Side-chain preferences at a minibinder interface with a DinB family protein

A tryptophan on a loop marks one end of the binding site on the target, a DinB family protein from Flavobacteriales. Beyond it lie a loop phenylalanine and a helix rich in aromatic, aliphatic and basic residues. The binder is a helical protein of 70 residues. All structures here are computed, and each verdict on binding is a prediction from the modelled interface, not a measurement.

Target sequence: MPLLQQIEFLEKVIPSANKINLSVSDKRVDWHIDHSLKVIIYTSKALIASNPEDYKWKFNKWRFIIFIKGSFPRGKAKAPKRVTPKEIITTTEIQEQLAEAKELVINLKNLPKKSNFEHPIFGMLKRDKSITFIGMHTQHHINIINDILKV

Starting binder sequence: MTREEALELIEKAMKLEDEFESYKLLSEVINEMGGPFVVYILMGGDIHDEEKMKQLREAKTPEEQEKVLD

Backbone model:
């Protein structure tokens, strides 16, 4: 699913923001929406601000493993603080993030190919790998939302 | 190829500084030994663990493969 379509899905599920299903996740739908948008925005801004000349490829086993699998495992991975939702998540904050995410993602493919983002586990990702990372991460949370809502 | 040959190729791929050449070697090992084998070795697995090697060869579905690597 293209990244813009994933953002539109997050927007469509806002009416279900307070839903929770503890057999699936200990977080409400709004947490998953907000977290996904924070990751999209943070990674997109990092790519835009990067210097393509700084990109240097180095082998990273966890990057290789996750990109072969094509999906993130569900479980104990904790979100870094910069992309962790606040305790109270307002509809206004979600709508502001939706608008910003849509604006940022439209032109990611127009960035230099060696635009880059430093991931704490996967190392330095260039443009296309970063876009794939955002897509996999967002899809992971969309799948959780769908399971919470039983769709 | 043998497990020892595959291990040497994986270790070589991990040390290469060129993305294309590194992934080319890993793809060759994946084609010969399977993706689950390569993941197992990257996670520090032992090529002499005969039970694990049997399990890796026999895992056909993504669910079976994930279970063997847990």
């Amino acid at each position: 699913m293209p990244l813009l379509q994933q953002i539109e899905f997050l927007e469509k599920v806002i009416p279900s923001a307070n839903k929770i299903n503890l057999s699936v996740s200990d977080k409400r739908v709004d947490w998953h929406i907000d977290h996904s948008l924070k990751v999209i925005i943070y990674t997109s801004k990092a790519l835009i601000a990067s210097n393509p000349e700084d990109y240097k490829w180095k082998f990273n086993k966890w990057r290789f493993i996750i990109f072969i699998k094509g999906s993130f495992p569900r479980g104990k991975a904790k979100a870094p603080k910069r992309v962790t939702p606040k305790e109270i998540i307002t509809t206004t904050e979600i709508q502001e993030q939706l608008a910003e995410a849509k604006e940022l993602v439209i032109n990611l493919k127009n960035l230099p190919k060696k635009s880059n983002f430093e991931h704490p586990i996967f190392g330095m990702l260039k443009r296309d790998k970063s876009i794939t990372f955002i897509g996999m991460h967002t899809q992971h949370h969309i799948n959780i939302i769908n399971d919470i809502l039983k769709v | 190829m043998t497990r020892e040959e595959a291990l040497e190729l994986i270790e070589k791929a991990m040390k290469l500084e060129d993305e294309f050449e590194s992934y080319k070697l890993l793809s060759e090992v994946i084609n010969e030994m399977g993706g689950p084998f390569v993941v197992y070795i990257l996670m520090g697995g032992d090529i002499h663990d005969e039970e694990k090697m049997k399990q890796l060869r026999e895992a056909k579905t993504p669910e079976e493969q994930e279970k063997v690597l847990d």

At the start, binder helix 1 sets M14 against target F59, helix 2 covers target W57, F59 and F64, and helix 3 lies along the target helix from K61 to I65. Substitutions are always in the binder, and each mutant is compared with the reference, the best design so far.

The first mutant, L16I+E19A, is predicted to bind far worse. In the reference, loop residue L16 grazes target W57, while E19 on helix 2 rests against that ring and forms a salt bridge with target K126. Alanine lacks both the reach and the charge, a plausible cause, although the mutant has no reliable pose to inspect.

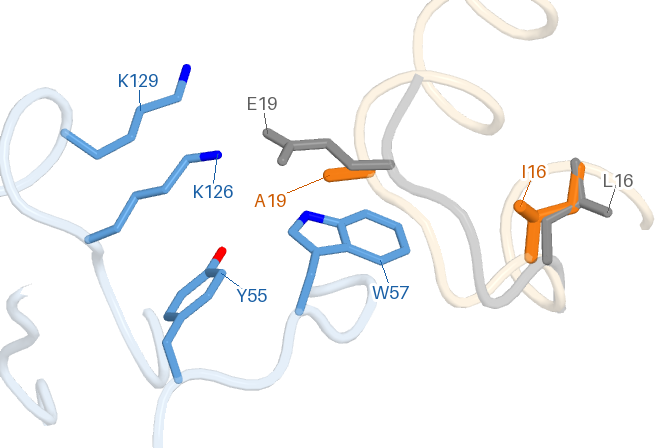
E19A+L16I overlaid on the reference pose near target W57 and K126, with old side chains gray, new ones orange and target residues blue. Throughout, dashed lines are the polar contacts of just the one model drawn; the text follows the consensus of the predictions, so the two can differ.

D18L+E19L+V39M also comes out far behind in the prediction, and its placement is uncertain. It removes two acidic side chains near target W57, including the partner of target K126, and lengthens the valine that meets target I65. Added hydrophobicity alone does not appear to suit this site.

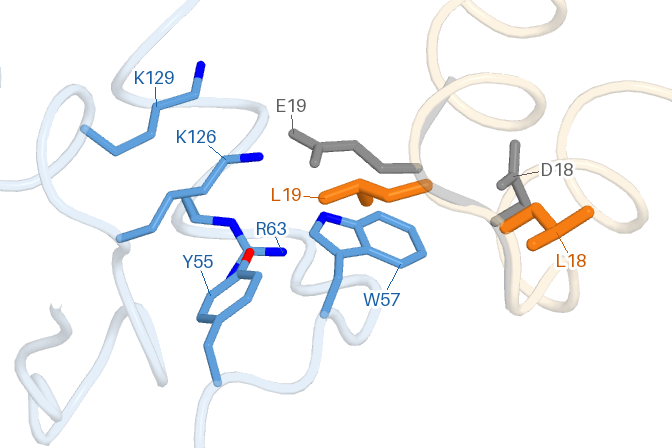
E19L+D18L overlaid on the reference pose near target W57, R63 and K126.

E19R+V38I is predicted to weaken binding. Arginine still lies against target W57, and I38 on helix 3 meets target F64 more fully than valine does, but the salt bridge is gone. Placing a positive charge near target K126 probably costs more than the extra packing returns.

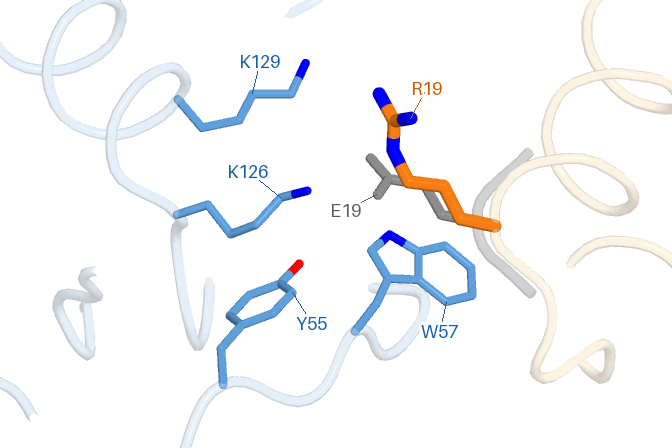
E19R beside target W57 and K126.

With E17D+G35L, the modelled interface improves. Loop position 17 only brushes target W57 before and after. On helix 3, however, a glycine with no steady contact becomes a leucine that packs against target I68. Extending the nonpolar contact along the target helix is the likelier explanation, though neither substitution is tested alone. Both are carried forward in the new reference.

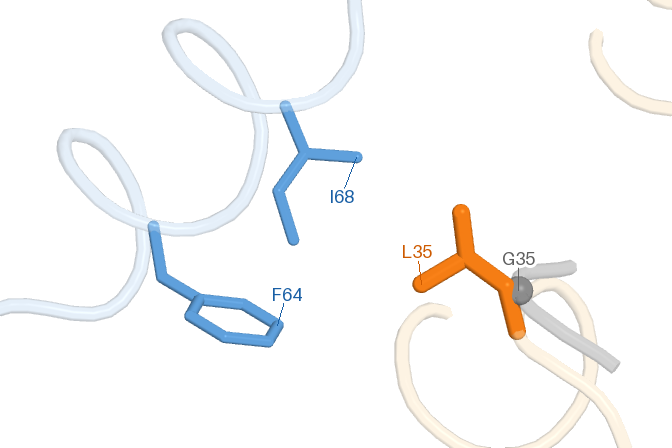
G35L beside target F64 and I68.

M14Y+D18F+Y23F is much less likely to bind, by the model, and yields no dependable pose. It puts a rigid ring in place of the flexible methionine on target F59, adds another to the binder loop, and removes the hydroxyl from the tyrosine touching target W57 and F64. Any of these could be responsible.

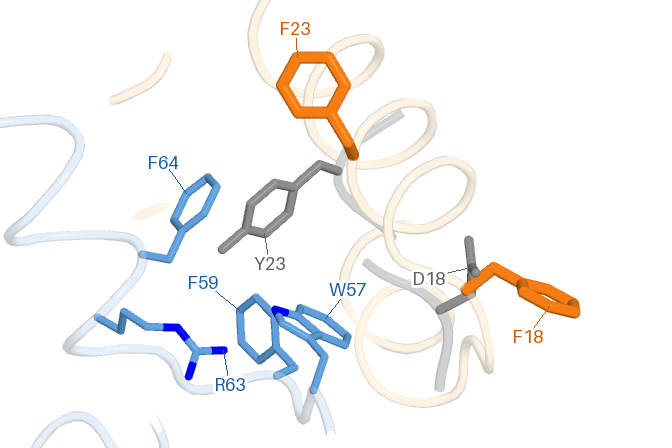
Y23F+D18F overlaid on the reference pose near target W57, R63 and F64.

The modelled interface deteriorates with L26F+I30F, both on helix 2. F26 meets the same target residues as the leucine, F59 and F64, whereas F30 loses the light touch that I30 has on F64 in this reference. Binder V38 now packs against F64, suggesting that the larger rings shift the fit without improving it.

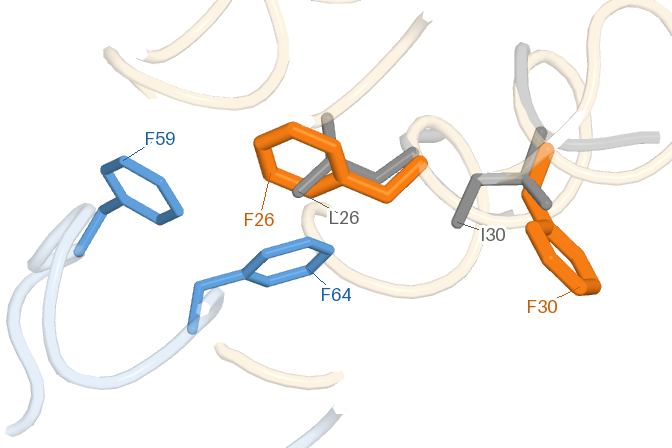
L26F+I30F beside target F59 and F64.

L16I+Y23H+L42R is predicted to weaken binding greatly. In the reference, L42 on helix 3 sits among target F59, F64 and I65, a nonpolar cluster that should accommodate a charged arginine poorly. Histidine also offers target W57 and F64 a smaller, more polar ring than tyrosine. Without a trustworthy pose, both explanations remain inferences.

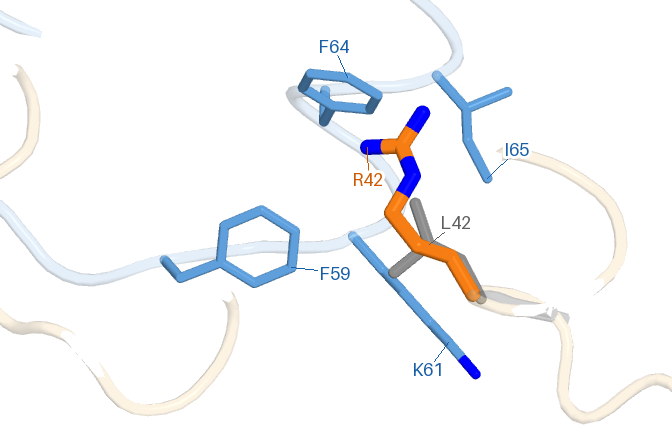
L42R overlaid on the reference pose among target F59, K61, F64 and I65.

D18F+E19N falls far behind in the prediction and cannot be placed with confidence. In the current reference, E19 packs against target W57 without the salt bridge, so its value may extend beyond that pairing. The shorter asparagine could cover the ring less well, and the mutant also sheds two negative charges near a basic surface.

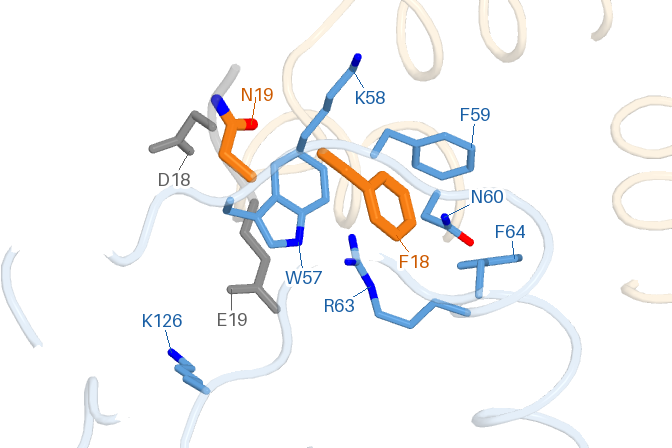
E19N+D18F overlaid on the reference pose near target W57, R63 and K126.

M14L+E19N is likewise predicted to bind far worse, with no settled pose. The recurrence of E19N casts suspicion on that substitution, but a branched leucine may also fit target F59 less well than methionine does.

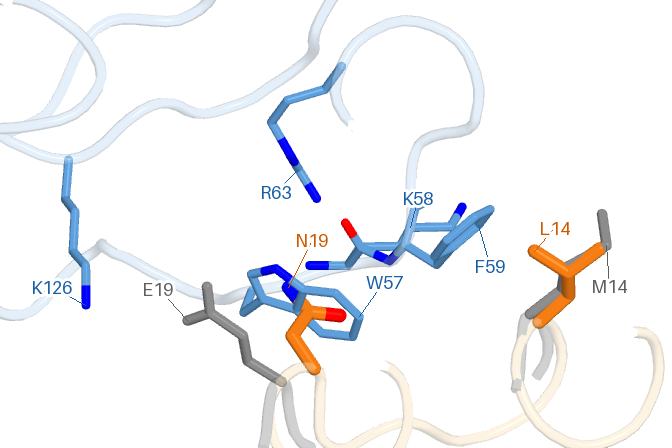
E19N+M14L overlaid on the reference pose near target W57, F59 and K126.

By the model, M14V+Y23A+V39D makes binding much less likely, and the mutant's own contacts are uncertain. Valine shortens the side chain facing target F59, alanine deletes the ring spanning target W57 and F64, and aspartate brings a charge to target I65. Each could erode nonpolar packing.

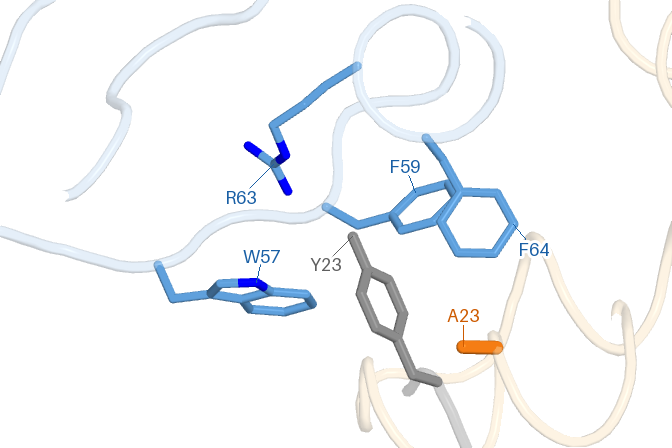
Y23A with target W57, F59 and F64.

L16I+D17N leaves predicted binding about the same. Both loop positions still skim target W57, N17 also brushes target K58, and binder L42 gains a backbone hydrogen bond to target K61. Neither substitution is kept. This tolerance suggests that L16I is not the main fault in the earlier mutants containing it.

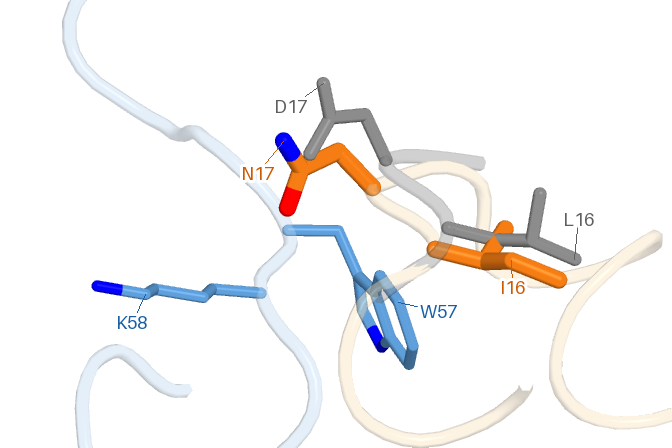
D17N+L16I beside target W57 and K58.

D18N+M43T+E66Q comes out ahead in the prediction. N18 remains at the fringe of target W57, and the smaller T43 on helix 3 keeps the contact with target W62. On helix 5, Q66 gives up a salt bridge with target K69 for a glancing touch, while binder L42 gains the backbone hydrogen bond to target K61. That bond also appears in the preceding mutant without benefit, so the contacts do not readily explain the gain. All three substitutions enter the reference.

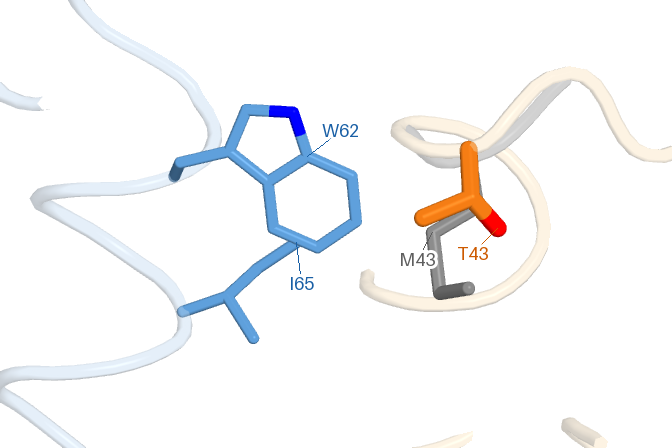
M43T beside target W62 and I65.

N18M+S22F is predicted to bind much worse. Position 18 stays peripheral. On helix 2, the serine meets only target W57, whereas phenylalanine reaches F59 and F64 as well. Yet binder Y23 loses its packing against target W57, L26 against F59, and V39 against I65. The large ring seems to act as a wedge, making its own contacts at the expense of its neighbours'.

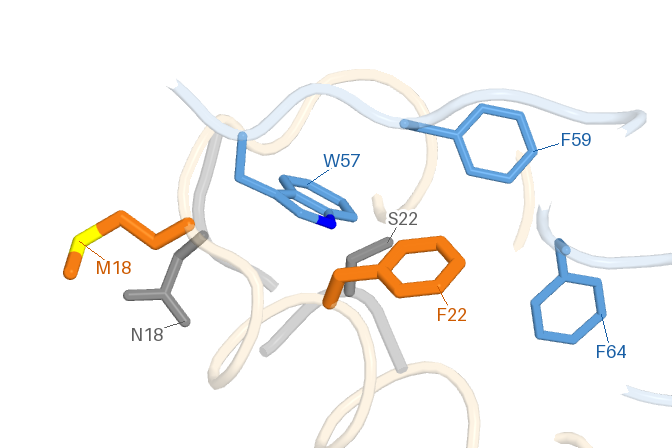
S22F+N18M beside target W57, F59 and F64.

With E19W+T43K, the modelled interface deteriorates sharply and no reliable pose emerges. A bulky indole replaces the glutamate against target W57, and lysine replaces the threonine against target W62. Crowding at the first position and positive charge near a basic helix at the second are both plausible causes.

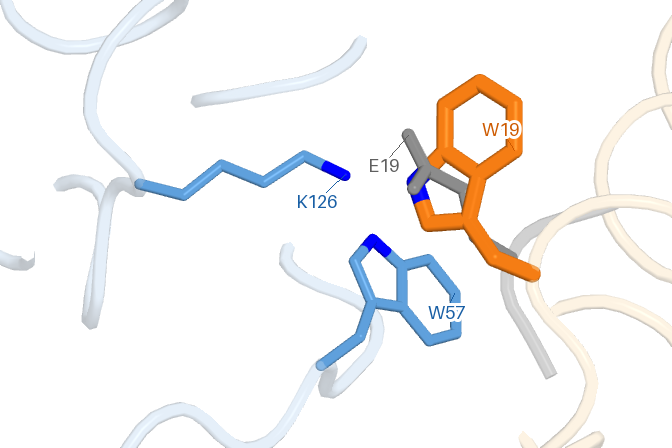
E19W overlaid on the reference pose near target W57 and K126.

D17E+L26F+V39S is predicted to weaken binding substantially. Position 17 still grazes target W57, and F26 retains target F59 and F64, but S39 hardly reaches target I65, against which valine packs. A new hydrogen bond from binder Q66 to target K69 does not compensate. The lost nonpolar contact probably matters, although L26F, present in an earlier setback, may contribute.

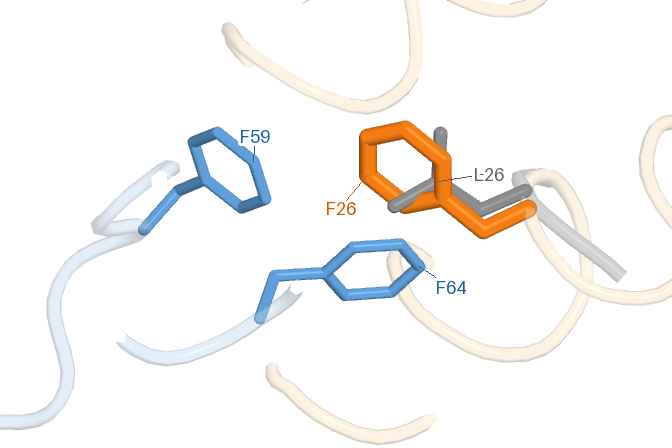
L26F beside target F59 and F64.

Y23V+L42Q ends up far behind in the prediction, without a credible pose. Valine cannot be expected to span target W57 and F64 as tyrosine does, and glutamine puts a polar amide where leucine meets target F59, K61, F64 and I65. The two effects cannot be separated.

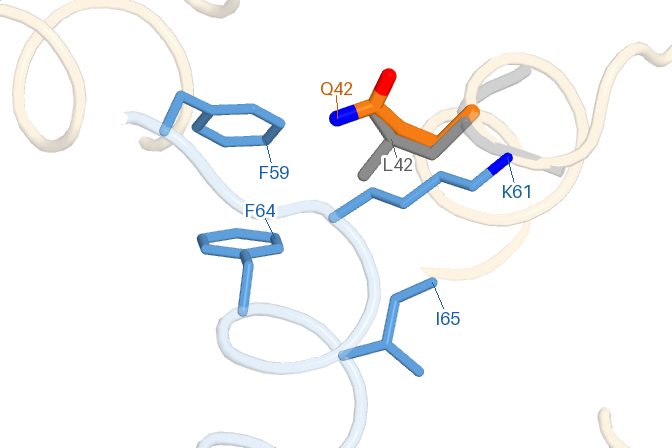
L42Q overlaid on the reference pose among target F59, K61, F64 and I65.

E19D+L42D+Q66N is far less likely to bind, by the model, and its placement is unresolved. D19 keeps the charge but has less reach toward target W57, and position 66 has little contact with target K69 to lose. Burying a carboxylate among target F59, F64 and I65 is probably the heaviest cost.

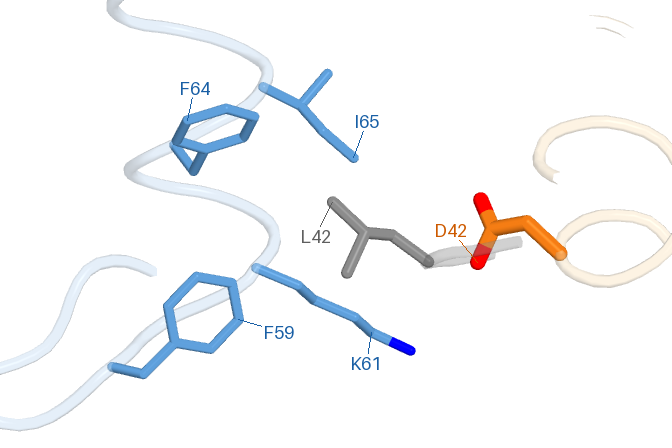
L42D overlaid on the reference pose among target F59, K61, F64 and I65.

The best design overall is therefore E17D+D18N+G35L+M43T+E66Q. It is predicted to bind far better than the starting design, and its interface is modelled with confidence.

Final binder sequence: MTREEALELIEKAMKLDNEFESYKLLSEVINEMGLPFVVYILTGGDIHDEEKMKQLREAKTPEEQQKVLD

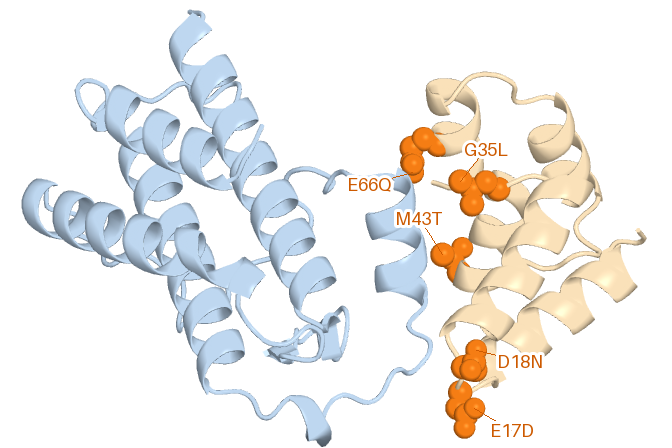
The final complex, with the target pale blue, the binder pale orange and side chains that differ from the start as orange spheres.

The predictions favor a binder that covers the target's hydrophobic surface from W57 to I68 with closely fitted side chains. Around the target loop, this means E19 and a small S22 against W57, a flexible M14 against F59, Y23 spanning W57 and F64, and an aliphatic L26 against F59 and F64. Along the target helix, it means nonpolar L42 among F59, F64 and I65, with a backbone hydrogen bond to K61, together with V39 against I65 and L35 against I68. Threonine suffices at binder position 43, against W62. Binder positions 16 to 18 accept conservative substitutions, and the salt bridge from position 66 appears dispensable.

The predictions disfavor mutants with polar or charged residues at binder positions 39 and 42, phenylalanine at 22, 26 or 30, large hydrophobic residues at 18, or any tested replacement of M14, E19 or Y23. Because every mutant combines substitutions, these preferences are inferred from groups. Together they favor preserving the size and chemistry of the central contacts while adding nonpolar contact at the edge of the site.